# Designing a minibinder for a DUF6795 protein

The target was a DUF6795 domain-containing protein from Gammaproteobacteria.

Target: MSIFDTGKVCTFSNISGVILKDGQPVSNATVTRTTSYQKKKTDKTTTNEEGYFEMPALFERSVMSLLPQEFVVGQLIVVTVNGEDHTIWDGVKRKKEENSEARGKPLIVTCDISDELHVIEVDGQPFVTKCNWDVVPDIVDKGF

Starting binder: QAEKEYQEKFAAFIAKYPENLELVEKSFSPGGGKIAQKLILKMDRSELISYLFFRDAYRKYKKQ

Predicted structure:
Amino acid sequence: MSIFDTGKVCTFSNISGVILKDGQPVSNATVTRTTSYQKKKTDKTTTNEEGYFEMPALFERSVMSLLPQEFVVGQLIVVTVNGEDHTIWDGVKRKKEENSEARGKPLIVTCDISDELHVIEVDGQPFVTKCNWDVVPDIVDKGF
Amino acid sequence: QAEKEYQEKFAAFIAKYPENLELVEKSFSPGGGKIAQKLILKMDRSELISYLFFRDAYRKYKKQ
């Protein structure tokens, strides 16, 4: 295997969806995303009049990997409404592929900032989140 | 080495919450998913990453 592999890894898939508060869309909210892989990287967007947002897939190049290492990316999304911060996503991506958070489907979420955080685990990747998306979670209380 | 760093993080988590040791073992086992969710909600990200590496190791051992 080449130790100078210039392949890209996906640190956060394209994510789109709706931000709600008590079931109602939240317009003009700031959505701040931070990935922690090699360095922290931050990008932002705002919700439209229907509470919709979209953020592009993020990729990073991993050069000079001299030893096998576990792939882990810290993923954080904070929604700011009227100066108040609400963490809606605090997860660990453990697969290099785009859309691994949704088992290969597009990551399309509905997130209500009034909800409590809950855990969704997909392919050994835990996401502490206020969001839901079309996926069958790993932990269905039956085993590995 | 990354394994040693994860051992230190995990040991610190257990030392802070010693009542969690039994729950951690149960959370690795079949049927422990609800316990795992409760523990994960208490962890910061570095603790969670360490937990995941030990859970993987435990589950590999169990499958042998």

All structures and binding effects here were computed, not measured, and may be mistaken.

## Design 1

G33D, Q37N, I40V and D56Q came first. The binder's Gln37 and Ile40, on helix 3, had rested on target Val119, with Gln37 hydrogen-bonding to its backbone. Asp56, on helix 4, had paired with target Arg94, while Gly33 lacked a steady partner.

The variant was predicted to bind less favorably than the starting binder, which remained the running best. No reliable pose emerged; the shorter helix 3 side chains may have reached Val119 poorly.

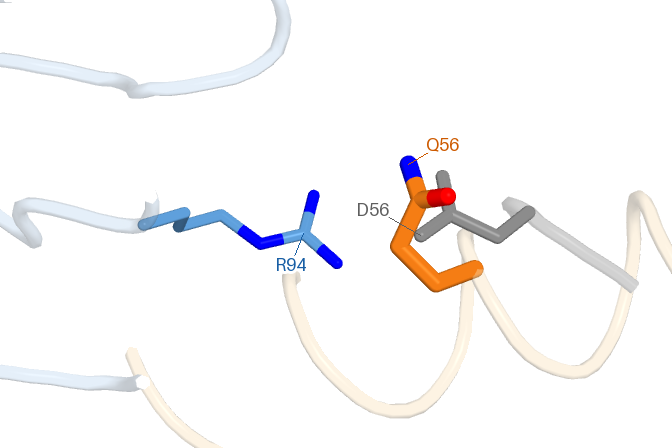
D56Q overlaid on the earlier pose near target Arg94, with old side chain gray, new orange and target residues blue. Only one of the repeated predictions is pictured each time, with dashes for its possible hydrogen bonds; some don't hold up in repeat predictions, and the text doesn't count them.

## Design 2

P30T, K34R and R55M changed a loop proline lying against target Gly143 and Phe144, a lysine grazing Asp141, and an arginine salt-bridged to Glu121 but near the like-charged Arg94.

Our model suggested that recognition was about unchanged, and the running best stayed. The binder sat differently: Thr30 and Arg34 hydrogen-bonded to target Lys40 and Gln38, respectively, and Met55 brushed Asp90. The new contacts perhaps offset the lost ones.

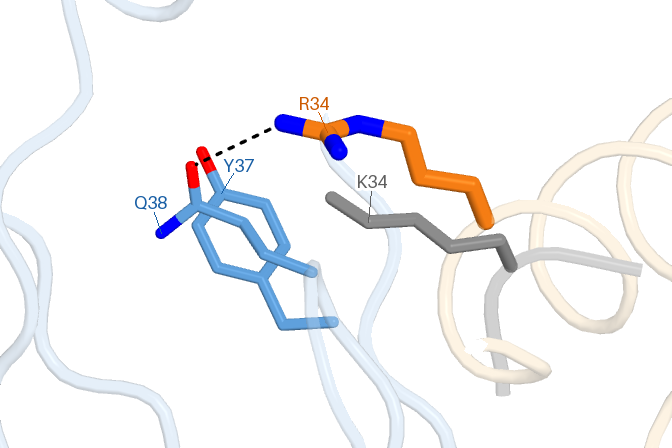
K34R near target Tyr37 and Gln38, with the old binder overlaid on the new pose.

## Design 3

L41H replaced a helix 3 leucine nestled against target Leu117, His118 and Val119, and R59F an arginine touching target Phe144.

This form was predicted to grip far less tightly and could not be placed reliably. Polar histidine may have suited that largely greasy strand poorly.

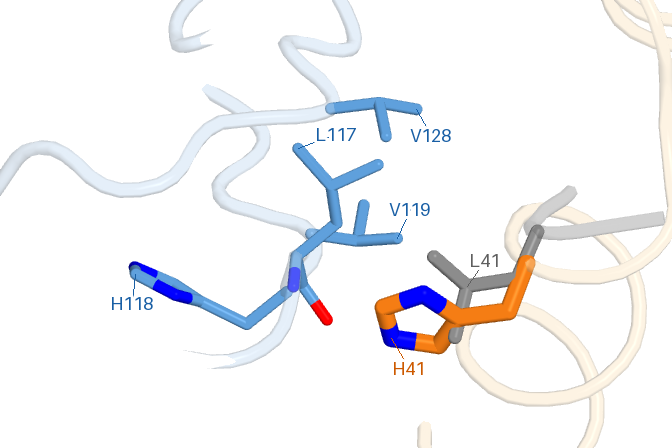
L41H on the earlier pose, near target Leu117, His118 and Val119.

## Design 4

I40T altered a contact with target Val119, while L52F enlarged a helix 4 leucine lying against target Val92, Arg94 and Pro126.

The predicted interface was far worse than the running best's, with no dependable pose. Threonine offers less nonpolar surface, and phenylalanine may have crowded its neighbors.

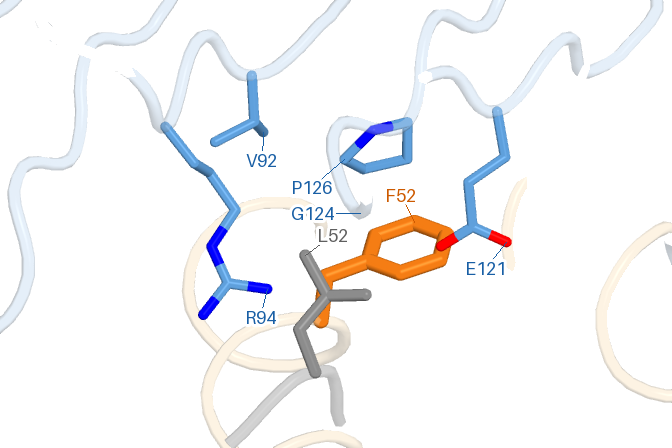
L52F near target Val92, Arg94 and Pro126.

## Design 5

L41W and L52E replaced the leucines facing the target's Leu117 strand and Val92–Pro126 patch.

According to the prediction, the variant bound far worse. Its placement was uncertain, but tryptophan's bulk or the cost of burying glutamate's charge could have been responsible.

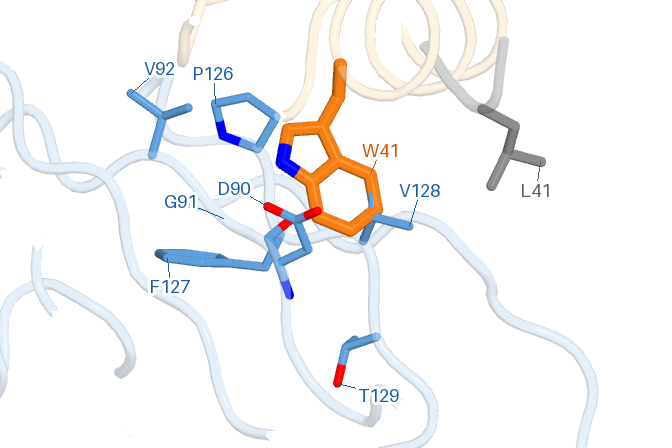
L41W on the earlier pose, near target Val92, Pro126 and Val128.

## Design 6

Q37M, R45G, I49V and D56N changed Gln37's contact with target Val119, Ile49's with Val92 and Asp56's with Arg94. Binder Arg45, on helix 4, had touched target Gly74 and salt-bridged Asp90.

The substitutions sharply reduced predicted affinity and left no convincing pose. Losing two salt bridges may have hurt, and glycine tends to destabilize helices.

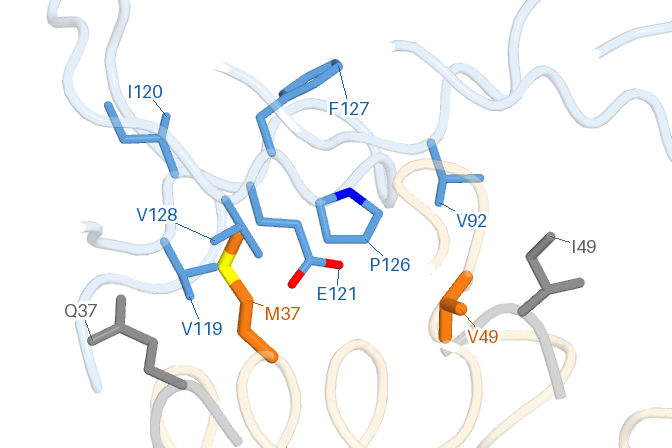
Q37M and I49V on the earlier pose, near target Val119 and Val92.

## Design 7

S29K changed a loop serine that grazed target Phe144, and R45Q the arginine paired with target Asp90.

This variant was predicted to bind more favorably and became the running best. Gln45 hydrogen-bonded to target Asp90 and the backbones of Gln75 and Gly91, while Lys29 found no lasting partner. Glutamine's amide both donates and accepts hydrogen bonds, which plausibly suited this exposed backbone.

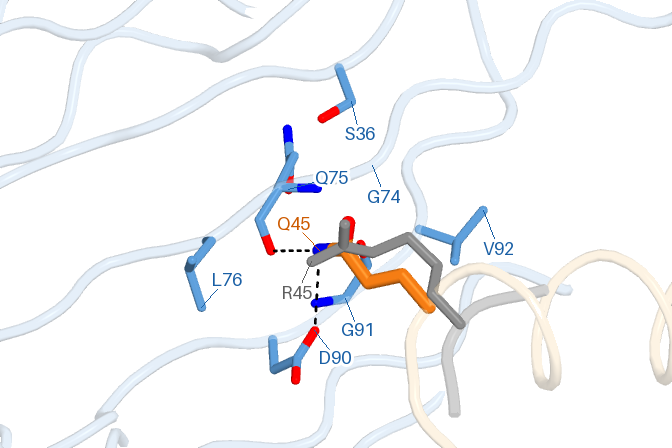
R45Q near target Gln75, Asp90 and Gly91.

## Design 8

G31M, K34Q, L41E and R55G came next. Binder Gly31 and Lys34 had met the target loop around Asp141, Leu41 the Leu117 strand, and Arg55 target Glu121.

Our model suggested that recognition was greatly hindered, and it offered no trustworthy pose. Placing a charge at Leu41's nonpolar contact was one likely cost.

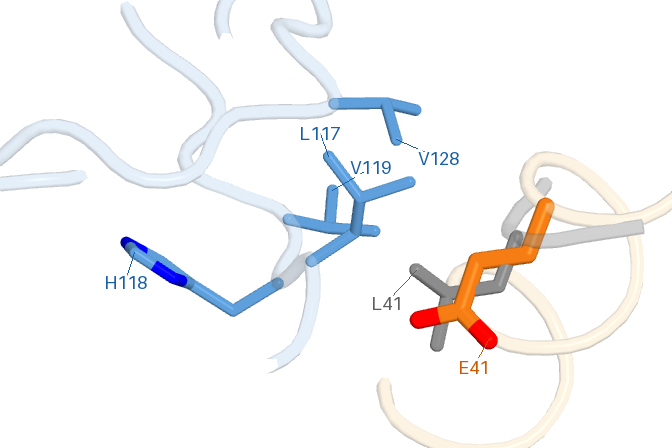
L41E on the earlier pose, near target Leu117, His118 and Val119.

## Design 9

F10K, N20S and F53R altered helices 1, 2 and 4, at positions without steady target contacts.

This form was predicted to grip far more tightly and became the running best. Arg53 lay against target Glu70 and formed a salt bridge, while Lys10 and Ser20 stayed off the interface. The added charge pair probably helped, although it was never tested alone.

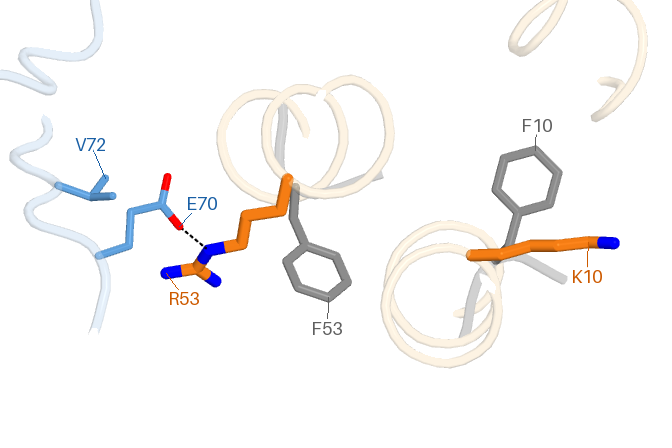
F53R and F10K, with target Glu70 and Val72.

## Design 10

Q37A, L41G, L52F and R55A trimmed side chains touching target Val119, Val140, Leu117 and Glu121, and enlarged the one against Val92.

The computed interface was far worse than the running best's, and the pose was unresolved. Stripping so much contact surface may have left too little to hold on with.

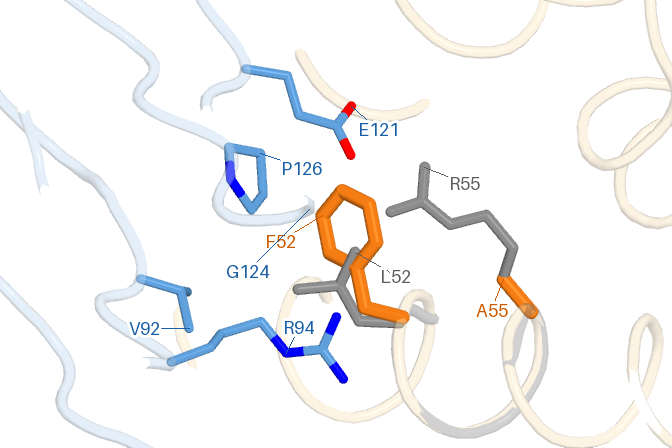
L52F and R55A on the earlier pose, near target Val92, Arg94 and Glu121.

## Design 11

P30E, L41A, Q45R and L52F changed the proline beside target Phe144, the leucines on Val119 and Val92, and the glutamine bonded to Asp90.

According to the prediction, binding was far worse. No clear pose appeared, though disturbing both leucines and Gln45's hydrogen bonds offered a plausible explanation.

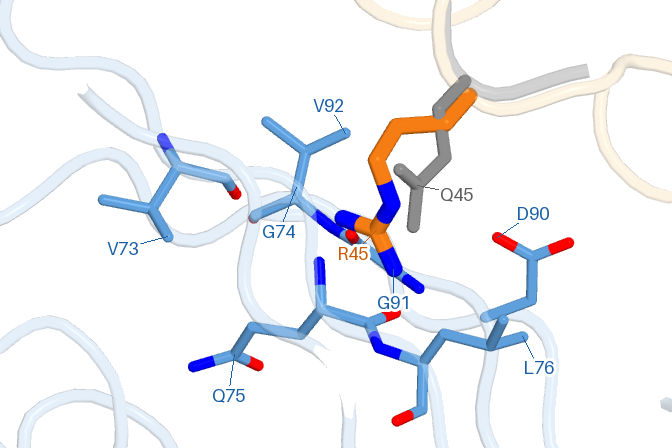
Q45R on the earlier pose, near target Gln75, Asp90 and Gly91.

## Design 12

G33R, I40Y, L41I and I49F followed. Gly33's backbone had hydrogen-bonded to target Asp141, Ile40 and Leu41 had shared target Val119, and Ile49 had touched Val72 and Val92.

The substitutions greatly reduced predicted affinity. Arg33 reached target Val140, Tyr40 bonded to Glu121, and Phe49 spread onto Val73 and Gly74. However, Ile41 lost target Leu117 and His118, and Gln45 traded its bonds to Gln75 and Asp90 for one to Ser36. The bulkier residues may have displaced more valuable contacts.

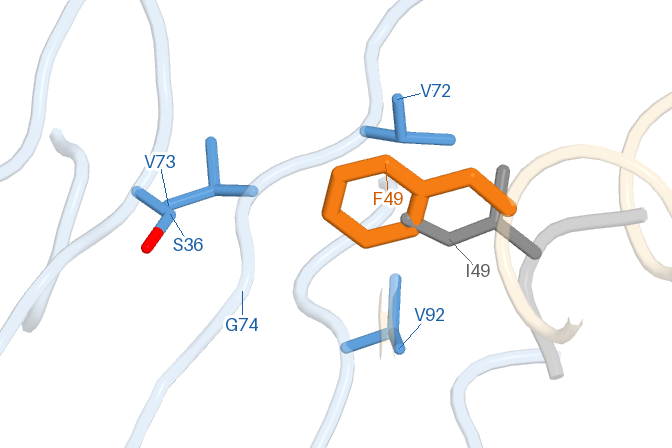
I49F near target Val72, Val73, Gly74 and Val92.

## Design 13

P30D and G33D put acids at positions contacting the target's C-terminal loop. Q37A shortened a partner of target Val119, and Q45R replaced the amide bonded to Gln75, Asp90 and Gly91.

In the modelled complex, the variant bound far less favorably. Asp33 paired with target Lys142, and Arg45 bonded to the backbones of target Tyr37 and Val72. The binder shifted, pulling Ile40 and Leu41 off target Val119, which probably outweighed those additions.

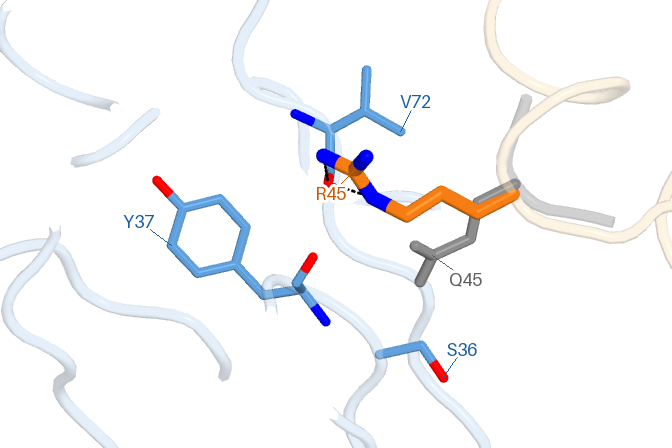
Q45R near target Tyr37 and Val72, with the old binder overlaid on the new pose.

## Design 14

Q1N, I14V and L23E changed the binder's N-terminus and first two helices, at sites without steady target contacts. K29S restored serine where lysine had skimmed target Phe144.

Our model suggested enhanced recognition, and this became the running best. None of the new residues touched the target consistently. Binder Ile40 gained contact with target Pro126, but the contacts did not clearly explain the improvement.

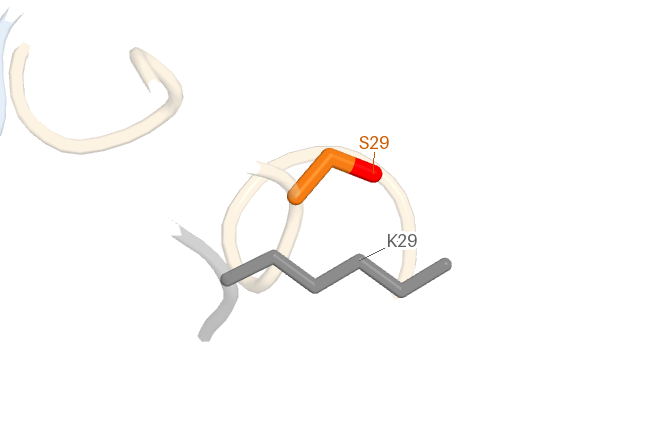
K29S, with no target residue close enough to draw.

## Design 15

P30L, Q37Y, L52Y and R53Y replaced a proline grazing target Lys142 and the partners of target Val119, Val92 and Glu70.

This form was expected to grip far less tightly and had no credible pose. Losing the Glu70 salt bridge and accommodating three aromatic rings could both have contributed.

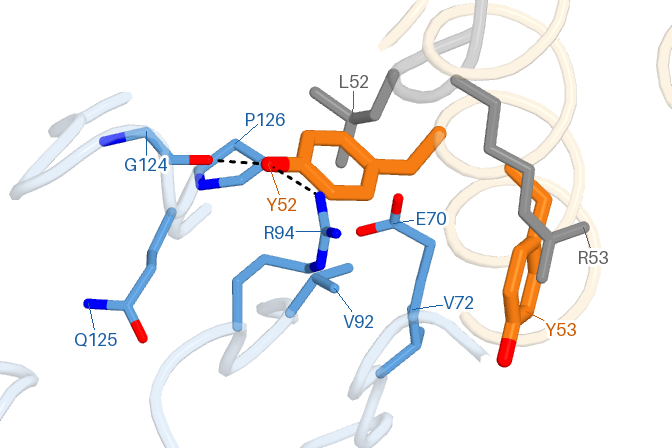
L52Y and R53Y near target Glu70, Val92 and Arg94.

## Design 16

G31T, Q37I and Q45A changed a glycine brushing the target's C-terminal loop, the glutamine on Val119 and Val140, and the glutamine bonded around Asp90.

The modelled interface was far worse than the running best's. Ile37 met target His118, Val119 and Val128, but Thr31 and Ala45 held nothing steadily, and Ile40 and Leu41 slid off Val119. Gln45's hydrogen bonds may have helped keep the binder aligned.

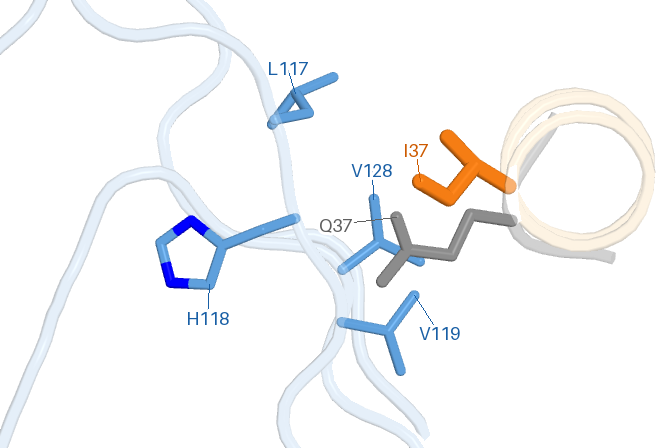
Q37I near target His118, Val119 and Val128, with the old binder overlaid on the new pose.

## Design 17

L52F and R55W put aromatics in place of the leucine on target Val92, Arg94 and Pro126 and the arginine paired with Glu121.

According to the prediction, the variant bound far worse. Both rings reached target Phe144, but the salt bridge vanished and the pose shifted. Binder Gln45, Leu48 and Ile49 lost contacts with target Gly91, Pro126 and Val72, respectively, suggesting that the rings unseated helix 4.

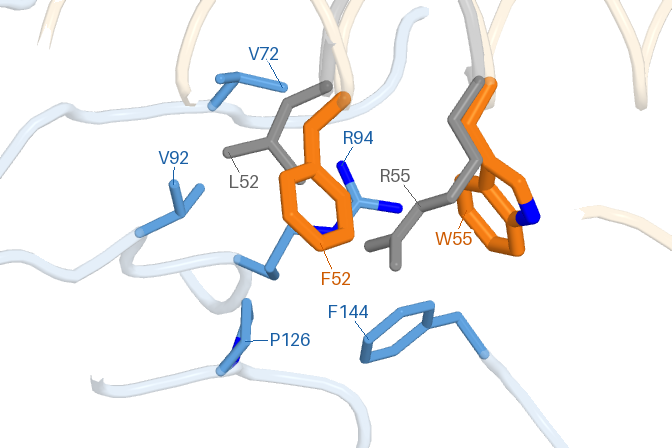
L52F and R55W near target Arg94 and Phe144, with the old binder overlaid on the new pose.

## What this target wants

Design 14 was the overall best, predicted to bind far better than the start, with a confidently modelled interface. It carried Q1N, F10K, I14V, N20S, L23E, R45Q and F53R.

Final binder: NAEKEYQEKKAAFVAKYPESLEEVEKSFSPGGGKIAQKLILKMDQSELISYLRFRDAYRKYKKQ

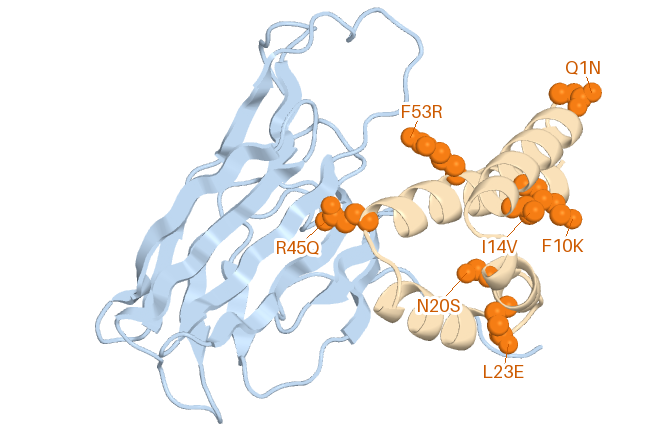
The final complex, with the target pale blue, the binder pale orange and side chains differing from the start as orange spheres.

The predictions favored a core of medium-sized aliphatic side chains. Binder Ile40 and Leu41, joined by Gln37, covered the target's Val119 region, while Leu48, Ile49 and Leu52 gathered around target Val92.

Around that core, they favored matched polar groups: glutamine at binder position 45 for target Asp90 and nearby backbone, arginines at 53 and 55 for target Glu70 and Glu121, and aspartate at 56 for target Arg94. Arg55 was replaced once without a clear penalty, though in a different pose.

The predictions disfavored every design that replaced Leu41 or Leu52, or gave up Gln45 once it was present. They also argued against adding aromatic bulk to the core, even where it made new contacts. Because substitutions always came in groups, these preferences for individual positions remain inferences.